Scientist: The target is UPF0122 protein DG942_07275 from Bacillota, with this sequence: MAKDMKISFLLDFYGGMLTKKQREVIELYYNDDLSLSEIAENVGITRQGVRDAIKRAEAQLTEMEDRVGFAKRSVQLSNALKEICREADNIKKCNSHCSSVDEIEQSADRIISMAESLNHS

The starting minibinder is: SFLEEIKNMKEIAEIIREIPEELAKYNGKHAKKGLKHAQTAIDLLDEFRKAQEKFEKIMEELRGQ

Predicted starting complex, target first:
């Protein structure tokens, strides 16, 4: 069973829909990078039980993302915010090269600060 | 909240629109591109709001069973 880096990202959005046991197992597997055997020993169930719990949790997370799309839209929003910052930086560069108007630099800095704040949340 | 984030993105768009015209010659394309990205972000935040409503509805259906 291959580990999918995307599942860790889906846990940020949908982890609350999983049972406590499912979440513990899948976090040990994806976030702590434990083997099935190590998880089984840690949680006190069979290795097959761990595999079944992971498979079920993966299916639930993937299905919810297919229906709702939080993770996909989060990436798209982060990219848009980064592009806003890039254009604001370019405005600062043009301003410093030509007119060096303080008000324009301050406006560009406000844009960057606000976009970074939105992106961090 | 998504509504607060939309308000903040609209403020960013307004700041971009108000960049003085004397720089339009050199940075007008960057201001225009910035506005396009701001509108994309506003649209995405509205889609997040709709997606949140859908998610809550799905979760209510699951709990109601």
């Amino acid at each position: 069973m291959a580990k999918d880096m995307k599942i860790s990202f889906l846990l940020d959005f949908y982890g609350g829909m999983l049972t406590k046991k499912q979440r513990e197992v899948i976090e040990l597997y994806y976030n702590d990078d434990l083997s099935l055997s190590e998880i089984a020993e840690n949680v006190g169930i069979t290795r097959q039980g761990v595999r079944d719990a992971i498979k079920r949790a993966e299916a639930q997370l993937t299905e919810m993302e297919d229906r709702v799309g939080f993770a996909k839209r989060s990436v798209q929003l982060s990219n848009a915010l980064k592009e806003i910052c890039r254009e604001a930086d370019n405005i600062k560069k043009c301003n410093s090269h030509c007119s060096s108007v303080d008000e324009i630099e301050q406006s560009a800095d406000r844009i960057i600060s606000m976009a970074e704040s939105l992106n961090h949340s | 909240s998504f509504l607060e984030e939309i308000k903040n993105m609209k403020e960013i768009a307004e700041i971009i629109r108000e960049i003085p015209e004397e720089l339009a010659k050199y940075n007008g394309k960057h201001a225009k591109k910035g506005l396009k990205h701001a509108q994309t972000a506003i649209d995405l935040l509205d889609e997040f709001r709709k997606a949140q409503e859908k998610f809550e509805k799905i979760m209510e259906e699951l709990r109601g069973q």

Colleague: Every structure and binding outcome we discuss is a computational prediction, not a measurement.

Scientist: Binder residue I12, in helix 1, rests against the target's I111, M114 and A115. What does I12->E do?

Colleague: Predicted affinity falls sharply, and the variant has no reliable placement on the target. A charged carboxylate is probably costly to bury in this nonpolar patch.

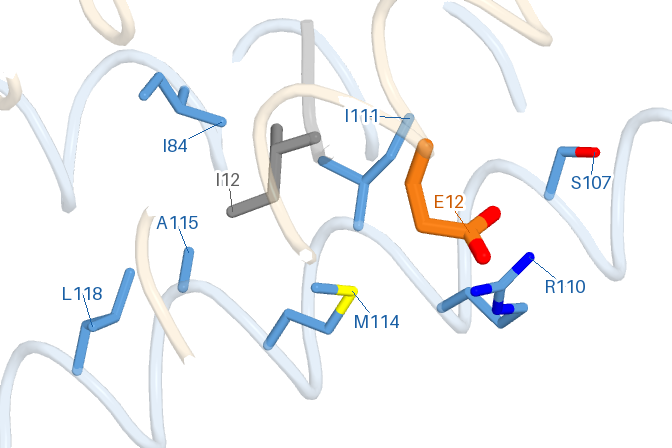
I12->E overlaid on the earlier pose, with the old side chain gray, the new one orange, and target residues including I111, M114 and A115 blue. Each close-up shows one of several predicted models, with close polar atoms joined by dashes; some don't hold up in repeat predictions, and the text doesn't count them.

Scientist: In binder helix 2, H30 hydrogen-bonds to target E87 and touches N90 and I91. What about H30->L?

Colleague: That is computed to be strongly unfavorable. Leucine still meets N90 and I91 but cannot make the hydrogen bond, which may explain the loss.

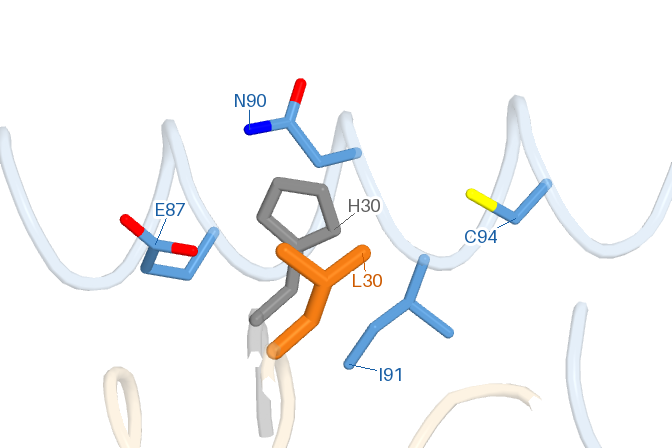
H30->L beside target E87, N90 and I91.

Scientist: Binder I16 lies against target I111. How does I16->A fare?

Colleague: Predicted affinity rises, and A16 enters the parent sequence. The binder shifts, leaving alanine just grazing target L118. Binder F2 gains target S74, and binder L3 gains F13 and F70, while binder E5 and N8 leave L118 and E5 loses its hydrogen bond to S121. The benefit may come from the smaller side chain allowing this repositioning.

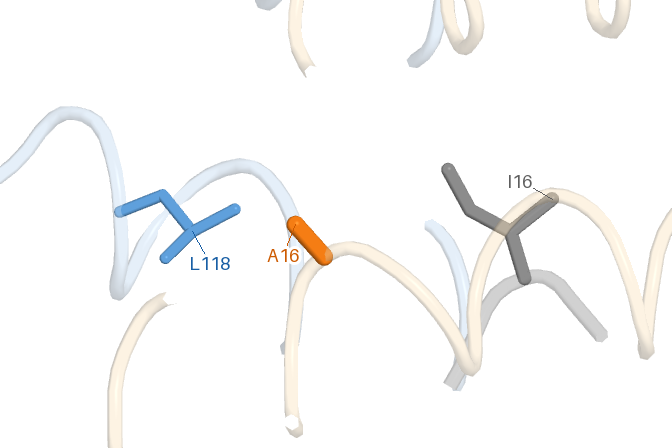
I16->A near target L118, with the old binder overlaid on the new pose.

Scientist: Binder E18 now forms a salt bridge with target R110 and touches M114. What happens with E18->D?

Colleague: There is a large fall in predicted affinity, and no dependable pose emerges. Aspartate keeps the charge but is one carbon shorter, so reach toward R110 may matter.

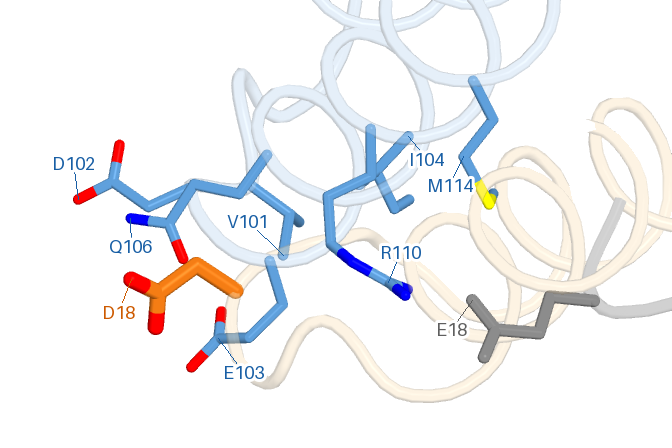
E18->D overlaid on the earlier pose, with target residues including R110 and M114.

Scientist: Binder H30 still bonds to target E87 and contacts N90. And H30->T?

Colleague: Predicted affinity drops steeply. Threonine touches E87, N90 and I91 without the hydrogen bond, perhaps because its hydroxyl sits too close to the backbone. Binder F2 and T40 also lose target S74 and A80, respectively.

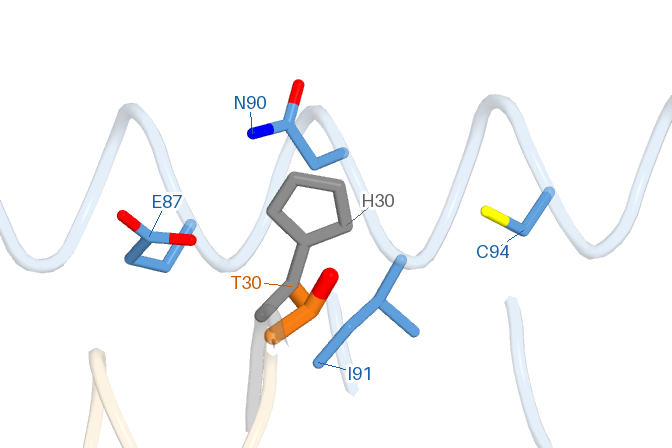
H30->T with target E87, N90 and I91.

Scientist: What if H30->R replaces that same partner of target E87 with a positive side chain?

Colleague: It is computed to be highly unfavorable, and the binding arrangement becomes uncertain. Together with leucine and threonine, this suggests the site needs histidine's size and hydrogen-bond geometry, and that an opposite charge is not enough.

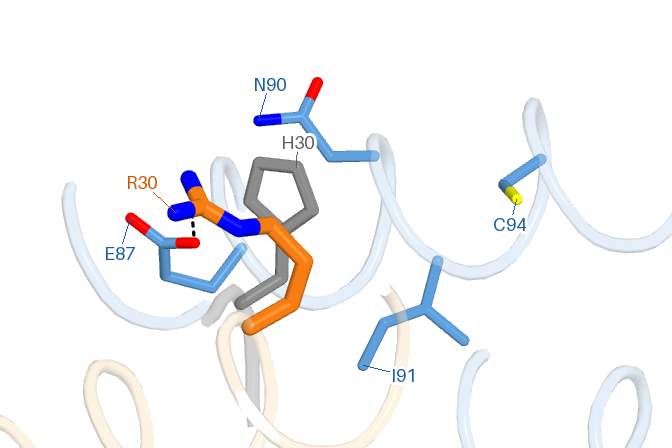
H30->R near target E87, N90 and I91.

Scientist: Binder A38, in helix 2, only brushes target I84. What follows from A38->G?

Colleague: Predicted affinity falls a long way, with no trustworthy pose. So light a contact hardly explains it, but glycine's flexibility may destabilize the helix.

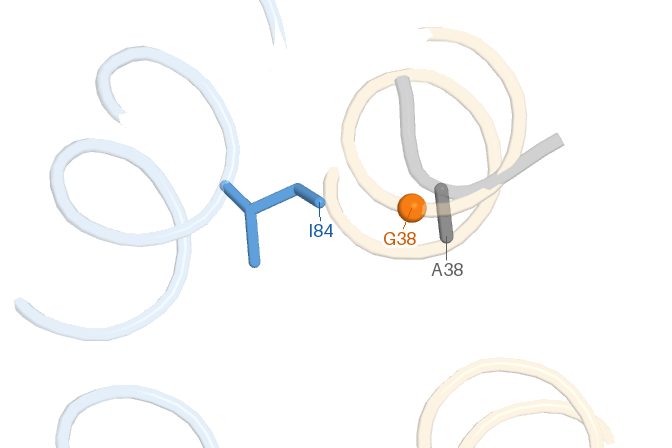
A38->G overlaid on the earlier pose beside target I84.

Scientist: Binder I19 currently sits against target I84, M114 and A115. How does I19->F compare?

Colleague: The mutation is computed to be very unfavorable. Phenylalanine keeps those neighbors and adds target L81 and L118, so the contacts alone do not explain the result. The rigid ring may crowd an already occupied space.

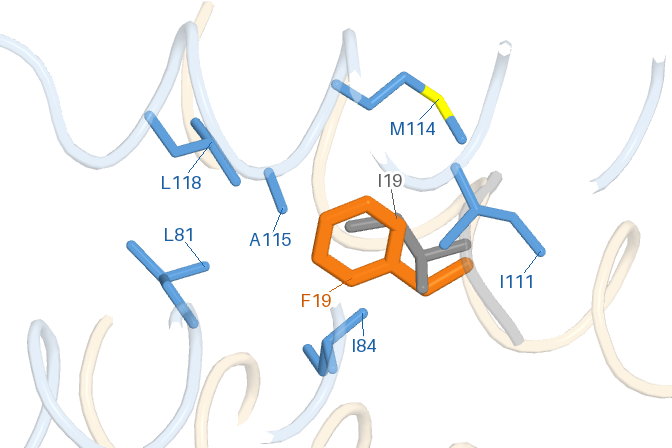
I19->F among target L81, I84, M114, A115 and L118.

Scientist: Next door, binder P20 makes no consistent contact with the target. What does P20->F give?

Colleague: A rise in predicted affinity, so F20 joins A16 in the parent sequence. The ring reaches target I84, A88, I91 and I111. Binder M9 gains L118 and binder I12 gains M114, while binder F2 trades S74 for F70 and binder L3 leaves F13 and F70. Covering a hydrophobic patch probably helps, and removing proline may also steady helix 1.

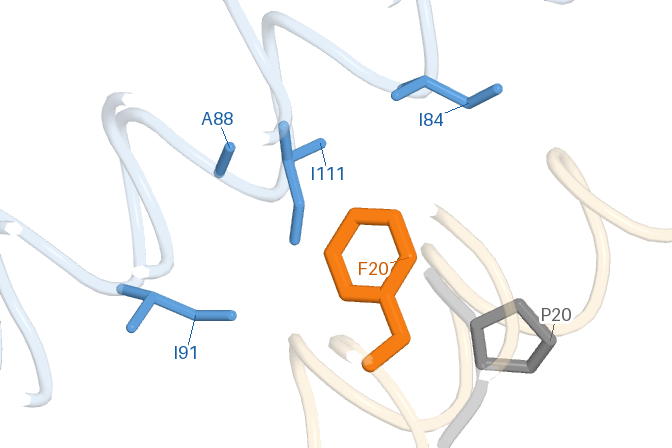
P20->F with target I84, A88, I91 and I111, the old binder overlaid on the new pose.

Scientist: In this parent sequence, binder I12 touches target M114 and L118. What does I12->E do here?

Colleague: Predicted affinity falls. The binder adopts a different pose, where glutamate hydrogen-bonds to target S107, forms a salt bridge with R110 and touches I111. These polar interactions apparently do not make up for isoleucine's hydrophobic fit.

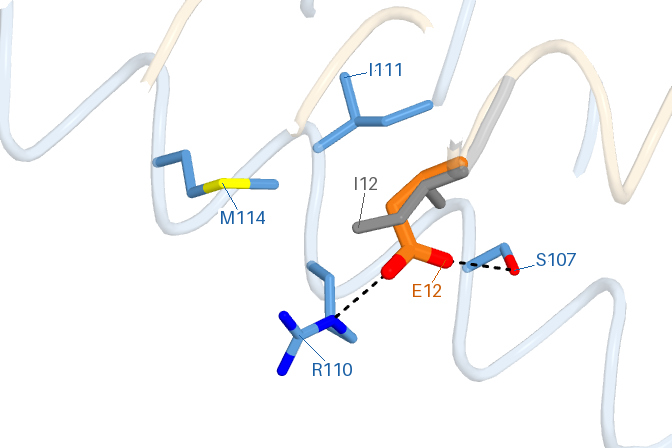
I12->E with target S107, R110, I111 and M114, the old binder overlaid on the new pose.

Scientist: Binder M9 meets target L118 and S121. How about M9->L?

Colleague: That variant is computed to be unfavorable. Leucine has the same partners, leaving the cause unclear, though its branched shape may adapt less well than methionine's flexible chain.

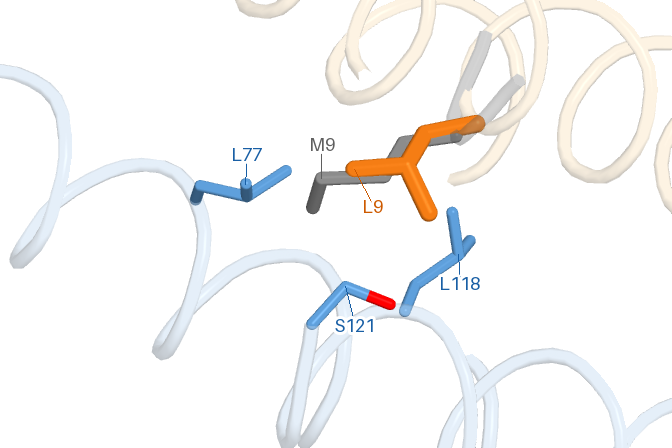
M9->L near target L77, L118 and S121.

Scientist: Binder K33 leans on target E87. What is the effect of K33->A?

Colleague: Predicted affinity is essentially unchanged, and the parent sequence keeps K33. Alanine still touches E87, suggesting that lysine's charge and length contribute little here.

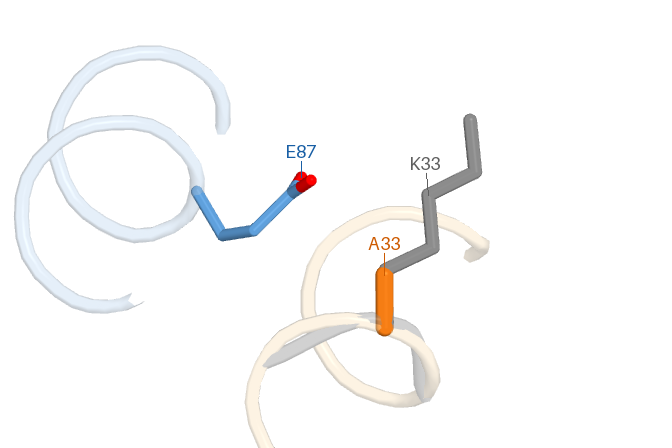
K33->A beside target E87.

Scientist: Binder A31 makes only glancing contact with target I91. And A31->H?

Colleague: Predicted affinity goes down. Histidine makes fuller contact with I91, but a bulky polar ring may be a poor partner for that hydrocarbon side chain.

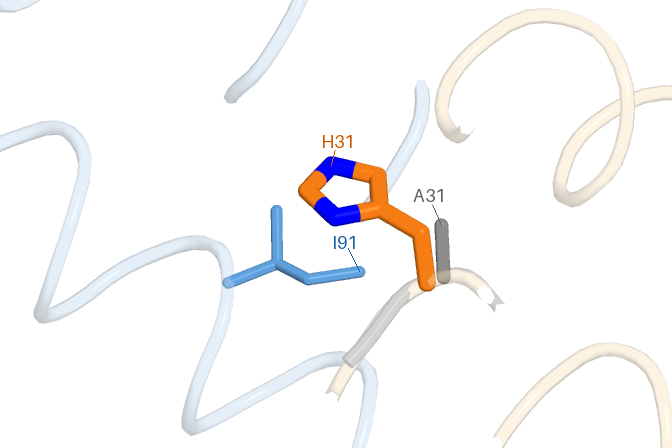
A31->H beside target I91.

Scientist: Binder E47 lies along target R73 and forms a salt bridge with it. What comes of E47->R?

Colleague: The reversal is computed to be unfavorable. Arginine stays in contact with R73, but the salt bridge disappears, probably replacing attraction with repulsion.

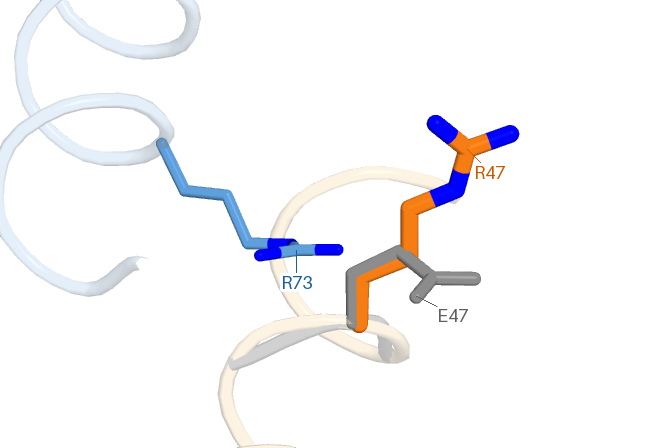
E47->R next to target R73.

Scientist: Binder F55 nestles among target Y14, M64, V68 and F70. What does F55->W change?

Colleague: Predicted affinity holds about level, so F55 stays. Tryptophan keeps Y14, M64 and F70 and exchanges V68 for M17, while binder F2 loses target F70. This patch seems to accept either aromatic ring without rewarding extra size.

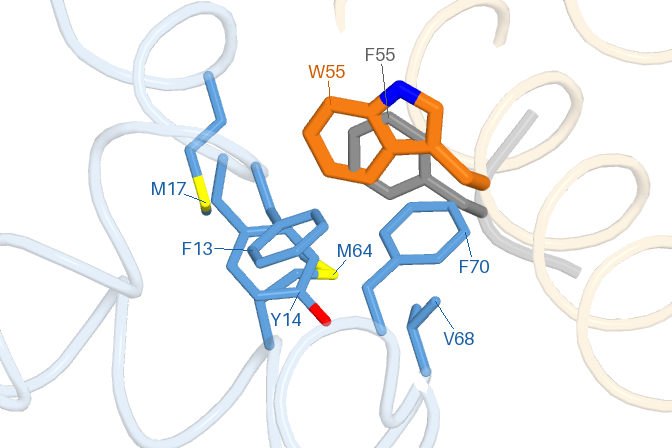
F55->W among target Y14, M17, M64, V68 and F70.

Scientist: Binder F48 contacts target F70, R73, S74 and L77. How does F48->M turn out?

Colleague: It is computed to be favorable, and M48 is carried into the parent sequence. Methionine keeps the same partners. Binder I6, L44 and K54 gain target F70, R73 and V68, respectively, although binder F55 loses F70. A slimmer, more flexible side chain may let the surrounding surfaces settle together.

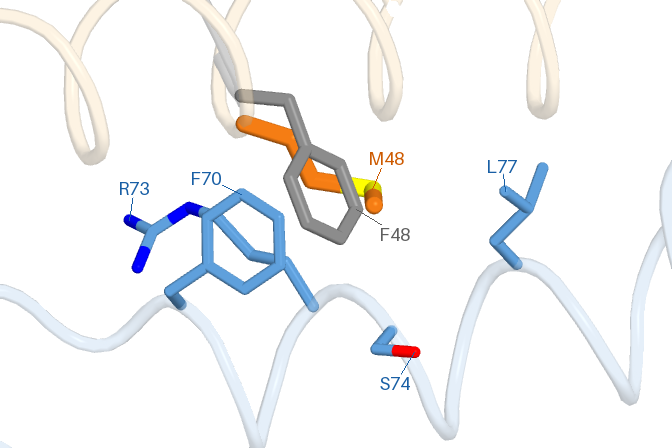
F48->M with target F70, R73, S74 and L77.

Scientist: One helical turn along, binder A51 sits against target V68 and F70. What about A51->F?

Colleague: Predicted affinity falls substantially. The ring retains both and adds R73, but binder E47, K54 and F55 lose their packing against target R73, V68 and M17, respectively. Its bulk probably wedges the neighboring surfaces apart.

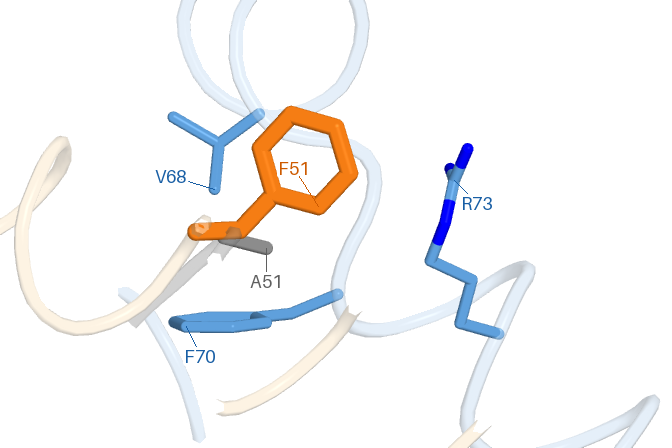
A51->F beside target V68, F70 and R73.

Scientist: Binder I19 now lies against target S107, R110 and I111. What happens with I19->V?

Colleague: Predicted affinity barely moves, and the parent sequence retains I19. Valine keeps S107 and I111 but loses R110, suggesting that this contact adds little.

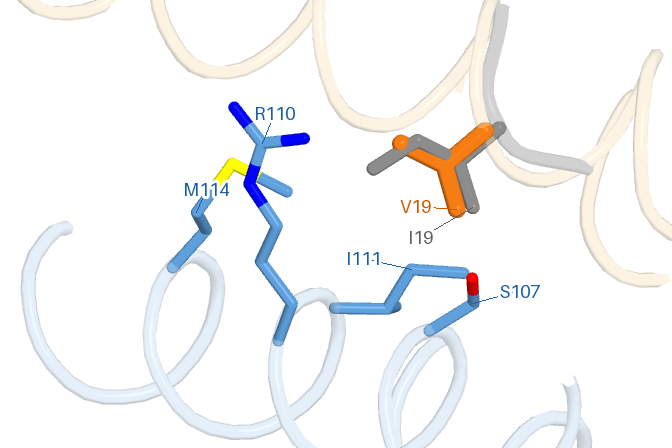
I19->V near target S107, R110 and I111.

Scientist: Which sequence comes out best overall?

Colleague: The one carrying I16->A, P20->F and F48->M. Its predicted affinity is far above that of the starting design, and its interface is modelled with confidence. Its sequence is: SFLEEIKNMKEIAEIAREIFEELAKYNGKHAKKGLKHAQTAIDLLDEMRKAQEKFEKIMEELRGQ

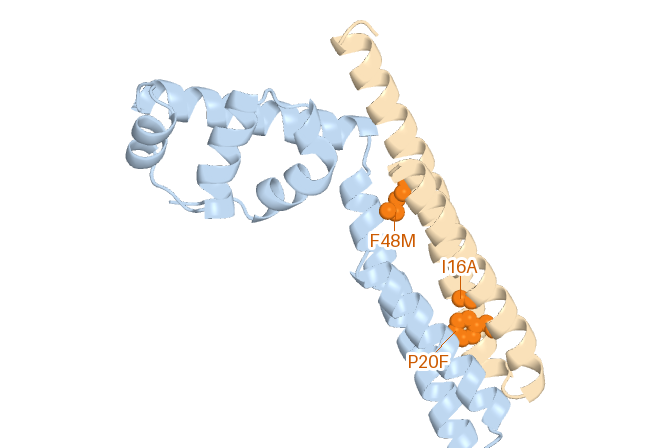
The whole final complex, with the target pale blue, the binder pale orange and the side chains that differ from the start as orange spheres.

Scientist: So what does this target want from a binder?

Colleague: The predictions favor a long, mostly hydrophobic face spread across both binder helices. On helix 1, that means flexible M9 and nonpolar I12 against the target's M114 and L118 region, a small residue at 16, isoleucine or valine at 19, and F20 covering target I84, I91 and I111.

On helix 2, they favor flexible M48 against target F70 and L77, small A51 beside V68, and an aromatic residue at 55 near Y14 and M64. Binder L44, L45, I58 and M59 extend that face, though no variant tests them. Polar side chains are favored where they have a matching partner: binder H30 with target E87, and binder E47 with target R73. The charge on binder K33 appears dispensable.

On the binder, the predictions argue against replacing H30, shortening E18, placing glutamate at 12 or arginine at 47, introducing glycine at 38, or putting bulky rings at 19, 31 and 51. Added bulk is favored at position 20, where it reaches a nonpolar patch that the old residue misses, but touching more of the target does not by itself raise predicted affinity.